# Mutational analysis of a minibinder against Acidilobus riboflavin kinase

Target, riboflavin kinase from Acidilobus: MFQGTLKIIETFPLYCDEKLKVDIKAKVFSGLGEGEFFVNLYAKNIRKALGFSPFPGTLNLKVEEPYVSALATALNRADPIMIDPPLVPGMRLGRVLAYPALLNYTIKVFIVRPEITVYKNDVIELVAEIKLRDLLNLTDGSEVTVTIEVPE

Starting minibinder, 67 residues: DEALEKLKEDLRKNPRIPEELKRRVVRFAERVIAEDGGIRRVLPVDTEKAAIFYIASPKRNFTVIVQ

Predicted complex (target, then binder):
């Protein structure tokens, strides 16, 4: 039985869009450099697929508890862009799915995930053309909102 | 109208939501219909710690959280 708390949050609208939007709250955290490594490896294929040269790194977000299932629901219904792996001798690299999203209701970003995801239902990794931490003055623990459109 | 009935059914099917809060969510949805001209879509997300309803009107999007 729920405790009986009701919260209603209005998403700031971009007026010309009536599509359903799923808002996910999350907090910034630091990885171990794996995002920079990934983006540098995939940069040419990111440019081919998404149309920009990415900042060499990801913004890593830990999804807050009630939104973990909302993230899964939204991504299962979205139409991702496929990013092919680069050809790198000695490495076995897979396809990456890129999902358009908005960070803090305004900044266009892409959620990236390996096509075969075995590890993190509650983590969002964002790719963008610019360094999002600097643009938005984010530090570890900063709360952000990621918005995903659900088609149909 | 169709989306409102779906919301009512989604609320009815969830025994974890107190009846008073179900009524408050319906009243909120009715206000959105009056102010915005309708509700286009409702997406329920039921989790261990919350029931979330993502609601789109012609003008706005809402996140409704029951915990």
């Amino acid at each position: 039985m729920f405790q009986g708390t009701l919260k209603i949050i209005e998403t700031f609208p971009l007026y010309c869009d009536e599509k359903l939007k799923v808002d996910i709250k999350a907090k910034v955290f630091s990885g171990l450099g794996e995002g920079e490594f990934f983006v540098n490896l995939y940069a040419k294929n990111i440019r081919k697929a998404l149309g920009f040269s990415p900042f060499p790194g990801t913004l890593n977000l830990k999804v807050e508890e009630p939104y973990v299932s909302a993230l899964a629901t939204a991504l299962n219904r979205a139409d991702p862009i496929m990013i092919d792996p680069p050809l790198v001798p000695g490495m076995r690299l897979g396809r990456v799915l890129a999902y358009p999203a908005l960070l803090n209701y305004t900044i266009k970003v892409f959620i990236v995930r390996p096509e075969i995801t075995v590890y993190k239902n509650d983590v969002i990794e964002l790719v963008a053309e610019i360094k999002l931490r600097d643009l938005l003055n984010l530090t570890d623990g900063s709360e952000v909102t990621v918005t995903i459109e659900v088609p149909e | 109208d169709e989306a409102l009935e779906k919301l009512k059914e989604d609320l009815r099917k969830n025994p974890r939501i107190p009846e008073e809060l179900k009524r408050r969510v319906v009243r909120f949805a009715e206000r959105v219909i009056a102010e915005d001209g309708g509700i286009r879509r409702v997406l329920p997300v039921d989790t261990e710690k919350a029931a979330i309803f993502y609601i789109a009107s012609p003008k706005r999007n809402f996140t409704v959280i029951v915990q």

The site comprised two neighbouring surfaces. At one, the binder's third strand paired with the target's N-terminal segment, Gln3 to Thr11, while its second helix covered target Gly4, Leu6 and Ile8. At the other, the binder's first two strands lay across target Leu20, Val22 and Asp23 and the largely helical stretch from Pro66 to Arg77.

All structures and binding effects described here were computed, and none is an experimental observation. Each candidate was made by mutating the reference, the best binder up to that point, and was compared with it.

1. Val45Gln with Tyr54Ala scored below the reference. On the first strand, Val45 had touched target Ser69 and Ala70; on the second, Tyr54 had met target Val22, Asp23 and Ala70 and hydrogen-bonded to the Asp23 backbone. The candidate could not be placed reliably, and this comparison did not separate the two mutations.

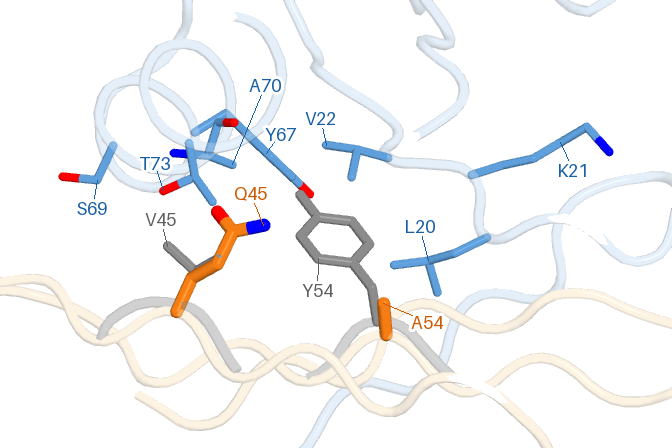
Tyr54Ala and Val45Gln overlaid on the earlier pose, with old side chains gray, new ones orange and target residues, including Val22, Ser69 and Ala70, blue. Each close-up shows one of several predicted models, with close polar atoms joined by dashes; the text goes by what most predictions agree on, which may be fewer bonds.

2. Val45Gln alone was predicted to be harmful. Valine had offered a compact nonpolar surface to target Ser69 and Ala70. No dependable complex emerged with glutamine, but a longer, polar side chain plausibly fitted poorly so close to the target helix.

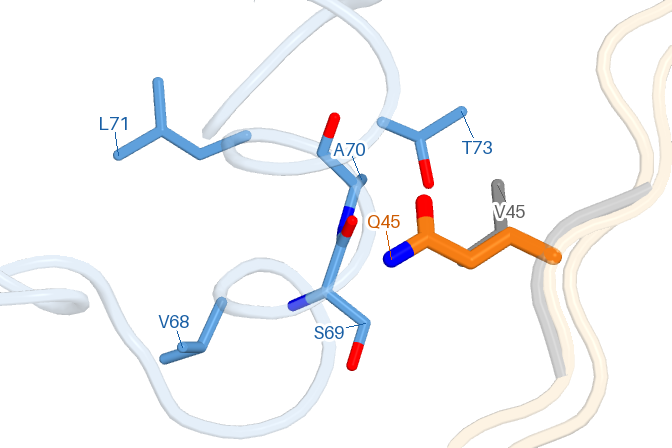
Val45Gln overlaid on the earlier pose, beside target Ser69, Ala70 and Thr73.

3. The calculation disfavored Val45Gln combined with Phe62His. Binder Phe62, on the third strand, had rested against target Glu10, and the new contacts were uncertain. Since Val45Gln was unfavorable alone, the result said little about histidine.

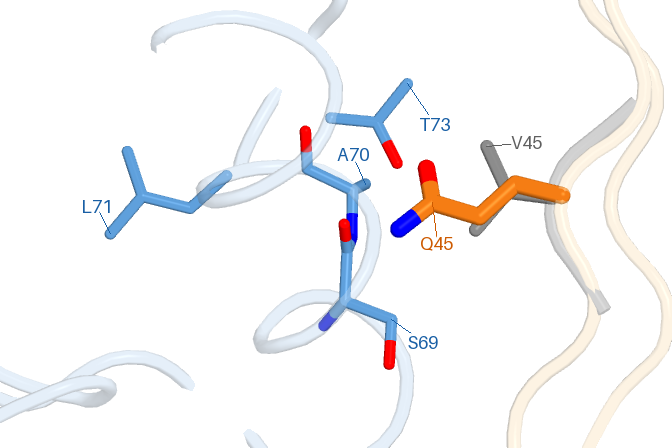
Val45Gln superimposed on the earlier pose, with target Ser69, Ala70, Leu71 and Thr73.

4. With Leu21Lys and Ala50Thr, the modelled interface deteriorated. Binder Leu21 had covered target Gly4 and Leu6, while Ala50 had adjoined target Pro66. A charge near the target leucine or extra bulk near the proline might have been responsible, but neither was isolated and the binding geometry remained unresolved.

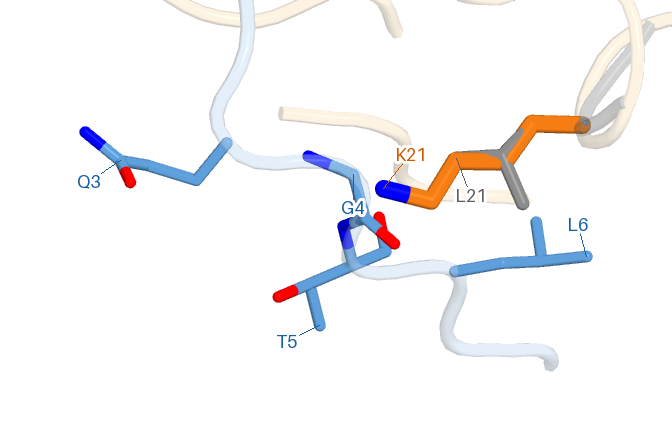
Leu21Lys overlaid on the earlier pose, near target Gly4, Thr5 and Leu6.

5. Leu21Thr was predicted to bind better and became the reference. This second-helix position gave up its contact with target Leu6, stayed against Gly4 and gained a hydrogen bond to the Gly4 backbone. Glycine leaves its backbone accessible, which probably suited a short hydroxyl-bearing partner. Binder Pro18 and Arg60 also gained contacts with target Gly4 and Phe12, respectively, and may have contributed.

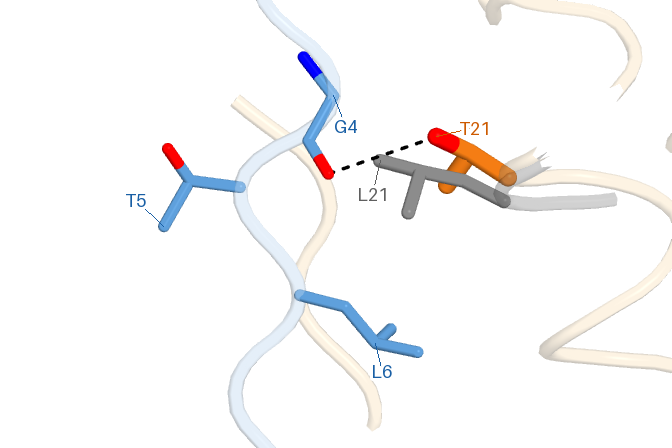
Leu21Thr beside target Gly4, Thr5 and Leu6.

6. Val45Gln scored below the new reference. Valine had here reached target Thr73 as well as Ser69 and Ala70, whereas the glutamine's position could not be established. The mutation at binder position 21 had apparently not relaxed the preference for valine.

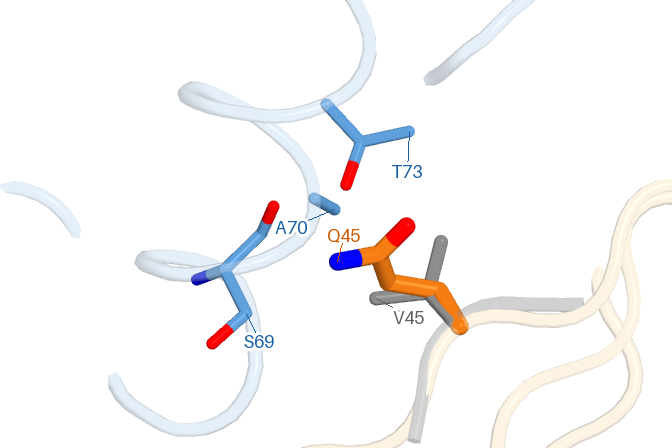
Val45Gln laid onto the earlier pose, facing target Ser69, Ala70 and Thr73.

7. Tyr54Trp was predicted to be very harmful. Tyrosine had fitted against target Val22 and Ala70 while hydrogen-bonding to the Asp23 backbone. Tryptophan is also aromatic, but its larger ring system lacks the hydroxyl and may have been unable to do both jobs. No trustworthy structure was available to confirm this.

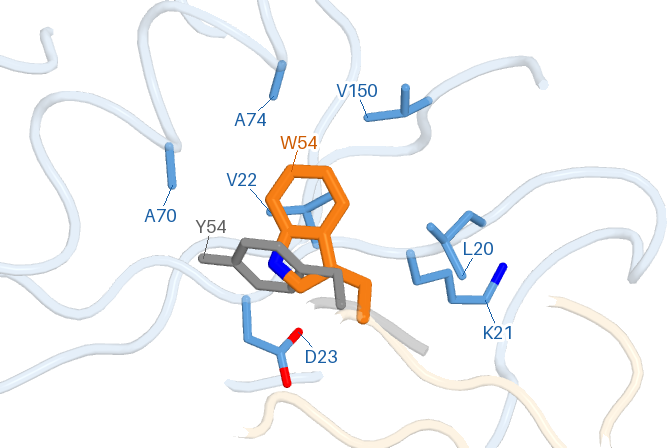
Tyr54Trp among target Val22, Asp23, Ala70 and Ala74.

8. Phe62His on its own was disfavored by the calculation. The phenyl ring had lain against target Glu10, and the candidate's placement was uncertain. A smaller, more polar ring may have been a poorer cover for the nonpolar stem of that glutamate.

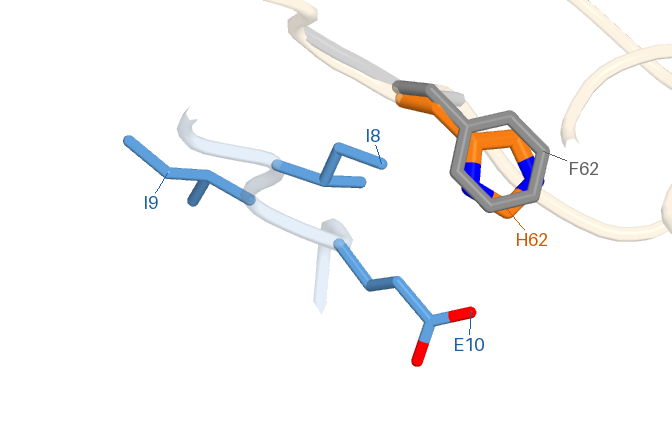
Phe62His with target Ile8, Ile9 and Glu10.

9. Tyr54Ala alone scored far below the reference and yielded no credible complex. A methyl group could hardly replace the ring between target Val22 and Ala70, and could not hydrogen-bond to Asp23. Taken with the tryptophan result, this suggested that tyrosine's shape, its hydroxyl or both mattered.

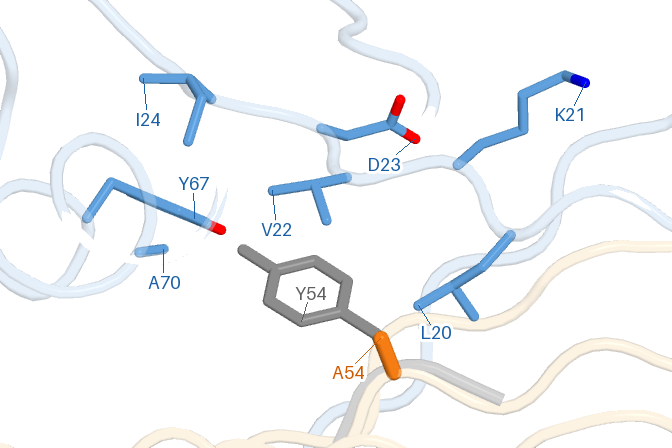
Tyr54Ala overlaid on the earlier pose, near target Val22, Asp23 and Ala70.

10. With Thr47Ser and Val66Ile, the modelled interface improved, and both mutations were carried forward. On the first strand, Thr47 had leaned on target Ser69, whereas serine only grazed Ser69 and Phe2. On the third, isoleucine kept valine's contact with target Phe2 and offered more nonpolar surface. Binder Asn61 lost its hydrogen bond to the backbone of target Lys21. The gain could not be assigned to either mutation alone.

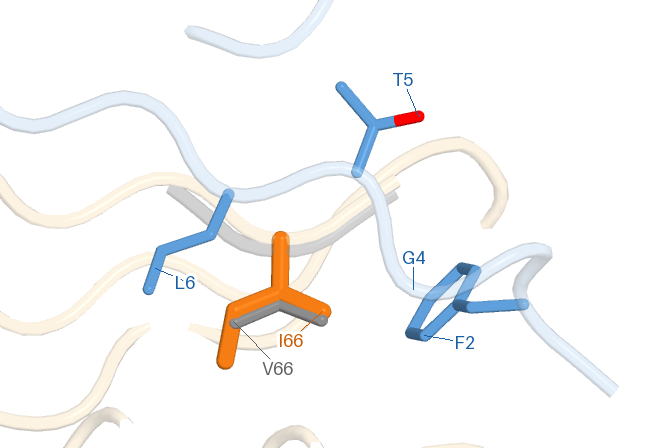
Val66Ile beside target Phe2, Gly4, Thr5 and Leu6.

11. Glu48Tyr was predicted to bind much worse. This loop glutamate had made only marginal contact with target Phe2, and the tyrosine candidate could not be positioned with confidence. The contacts did not explain so large an effect.

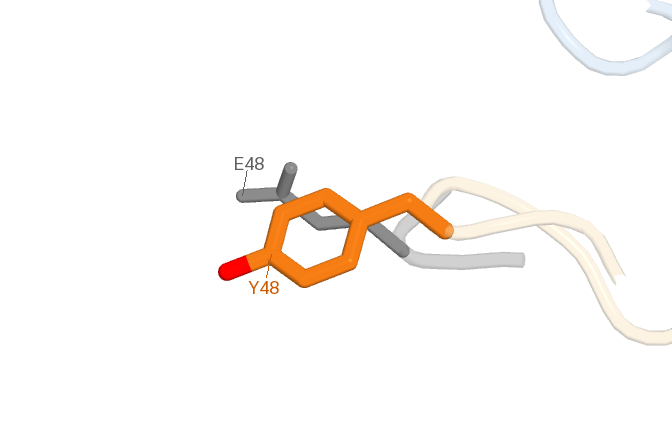
Glu48Tyr overlaid on the earlier pose, with no target residue close enough to be drawn.

12. Phe62His, applied to the updated reference, was strongly disfavored. Histidine still lay against target Glu10, as phenylalanine had, so a lost partner there could not account for the result. The greater hydrophobicity of phenylalanine may have mattered, either to the interface or to the binder's own fold.

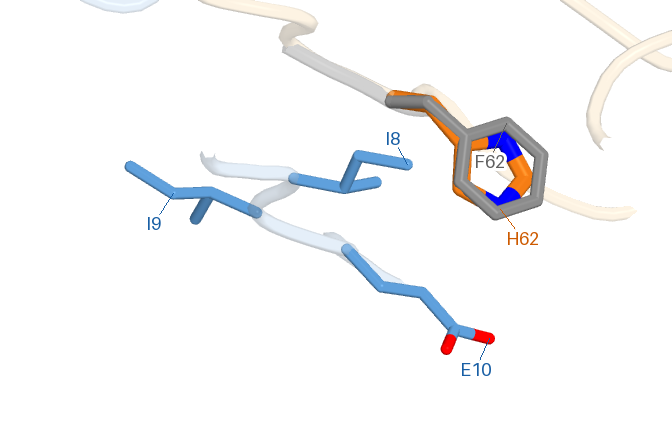
Phe62His alongside target Ile8, Ile9 and Glu10.

13. When Val45Gln was introduced into this reference, the modelled interface deteriorated sharply. Valine's contacts with target Ser69, Ala70 and Thr73 gave way to an undetermined arrangement, again consistent with a need for a compact nonpolar residue against the helix.

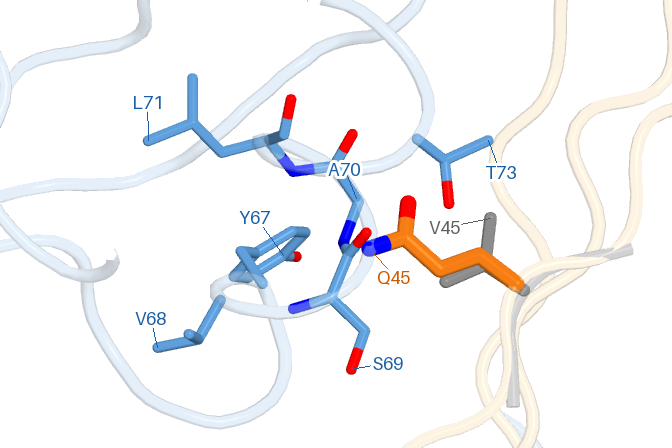
Val45Gln superimposed on the earlier pose, near target Ser69, Ala70 and Thr73.

14. Ser47Ile scored far below the reference. Serine had only brushed target Phe2 and Ser69, yet a larger hydrophobic residue produced no reliable complex. Since both threonine and serine had been accommodated, the position seemed to prefer small size, a hydroxyl or both.

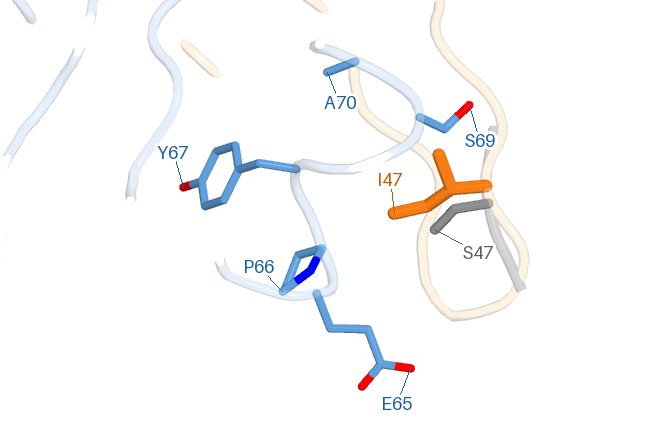
Ser47Ile near target Glu65, Pro66 and Ser69.

15. Ile52Met was predicted to be very helpful, and the candidate became the reference. Both side chains reached from the second strand to target Pro66 and Tyr67, while elsewhere binder Ile17 lost contact with target Phe2. The contacts alone therefore did not explain the gain. Methionine, unbranched and flexible, may have conformed more closely to the two rings.

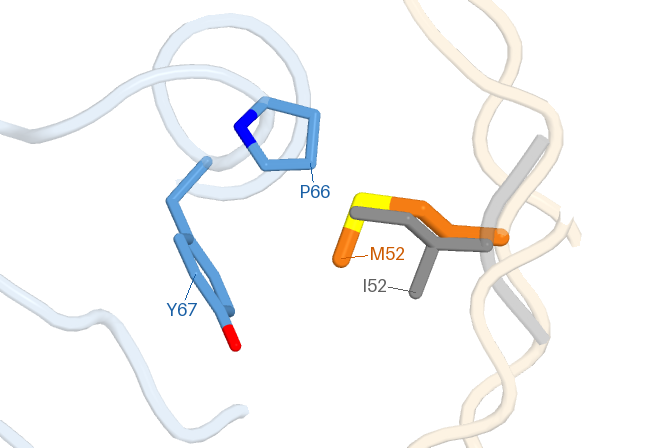
Ile52Met with target Pro66 and Tyr67.

16. Ile66Phe was predicted to bind much worse and was not retained. Isoleucine had touched target Phe2, whereas phenylalanine lay against Gly4, Thr5 and Leu6. Binder Thr21 gained contact with target Leu6, but binder Arg16 lost its backbone hydrogen bond with target Phe2, and binder Pro18 no longer reached target Met1 or Phe2. The bulky ring appeared to have dislodged the target's N-terminus.

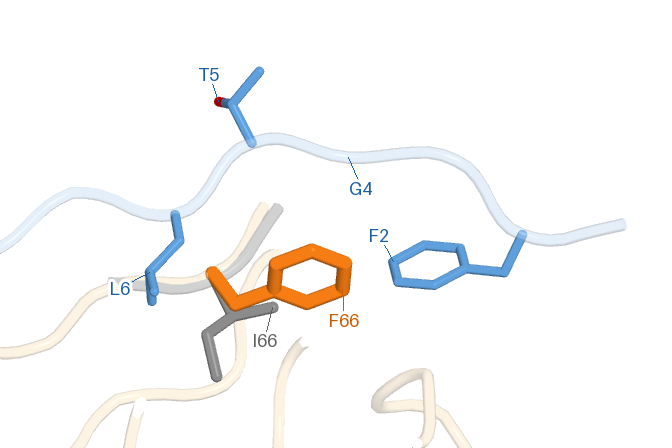
Ile66Phe beside target Phe2, Gly4, Thr5 and Leu6.

The best design was candidate 15, which carried Leu21Thr, Thr47Ser, Ile52Met and Val66Ile. It scored far above the starting binder, and its interface was predicted with confidence.

Final sequence: DEALEKLKEDLRKNPRIPEETKRRVVRFAERVIAEDGGIRRVLPVDSEKAAMFYIASPKRNFTVIIQ

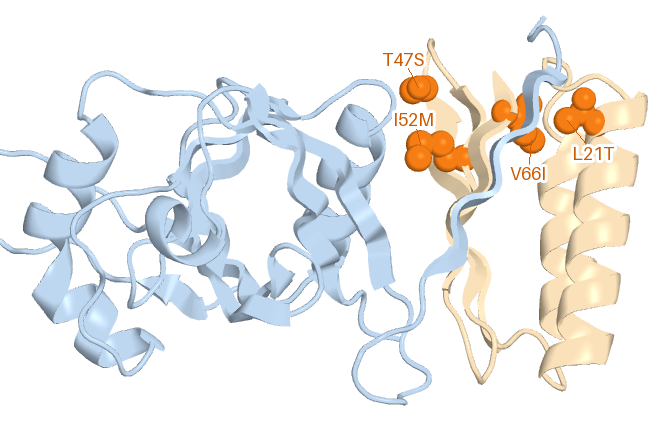
The final complex, with the target pale blue, the binder pale orange and side chains that differ from the start as orange spheres.

Overall, the predictions favored a binder that paired its third strand with the target's N-terminal strand, through the backbones of Asn61, Thr63, Ile65 and Gln67, and set closely fitting side chains against the target helix. On that helical face, the preferred binder residues were a compact nonpolar valine at 45, a flexible methionine at 52, and a tyrosine at 54 that supplied both a ring and a hydrogen bond to the target backbone. Along the N-terminal segment, they were a small hydrogen-bonding threonine at 21, a hydrophobic phenylalanine at 62 and an aliphatic residue at 66. Binder Ile66 and Ser47 were favored as a pair.

The calculations disfavored glutamine at 45, isoleucine at 47, tyrosine at 48, alanine or tryptophan at 54, histidine at 62 and phenylalanine at 66, as well as the combination of Leu21Lys and Ala50Thr. Modest adjustments of shape and hydrogen bonding were thus predicted to serve this target better than added bulk.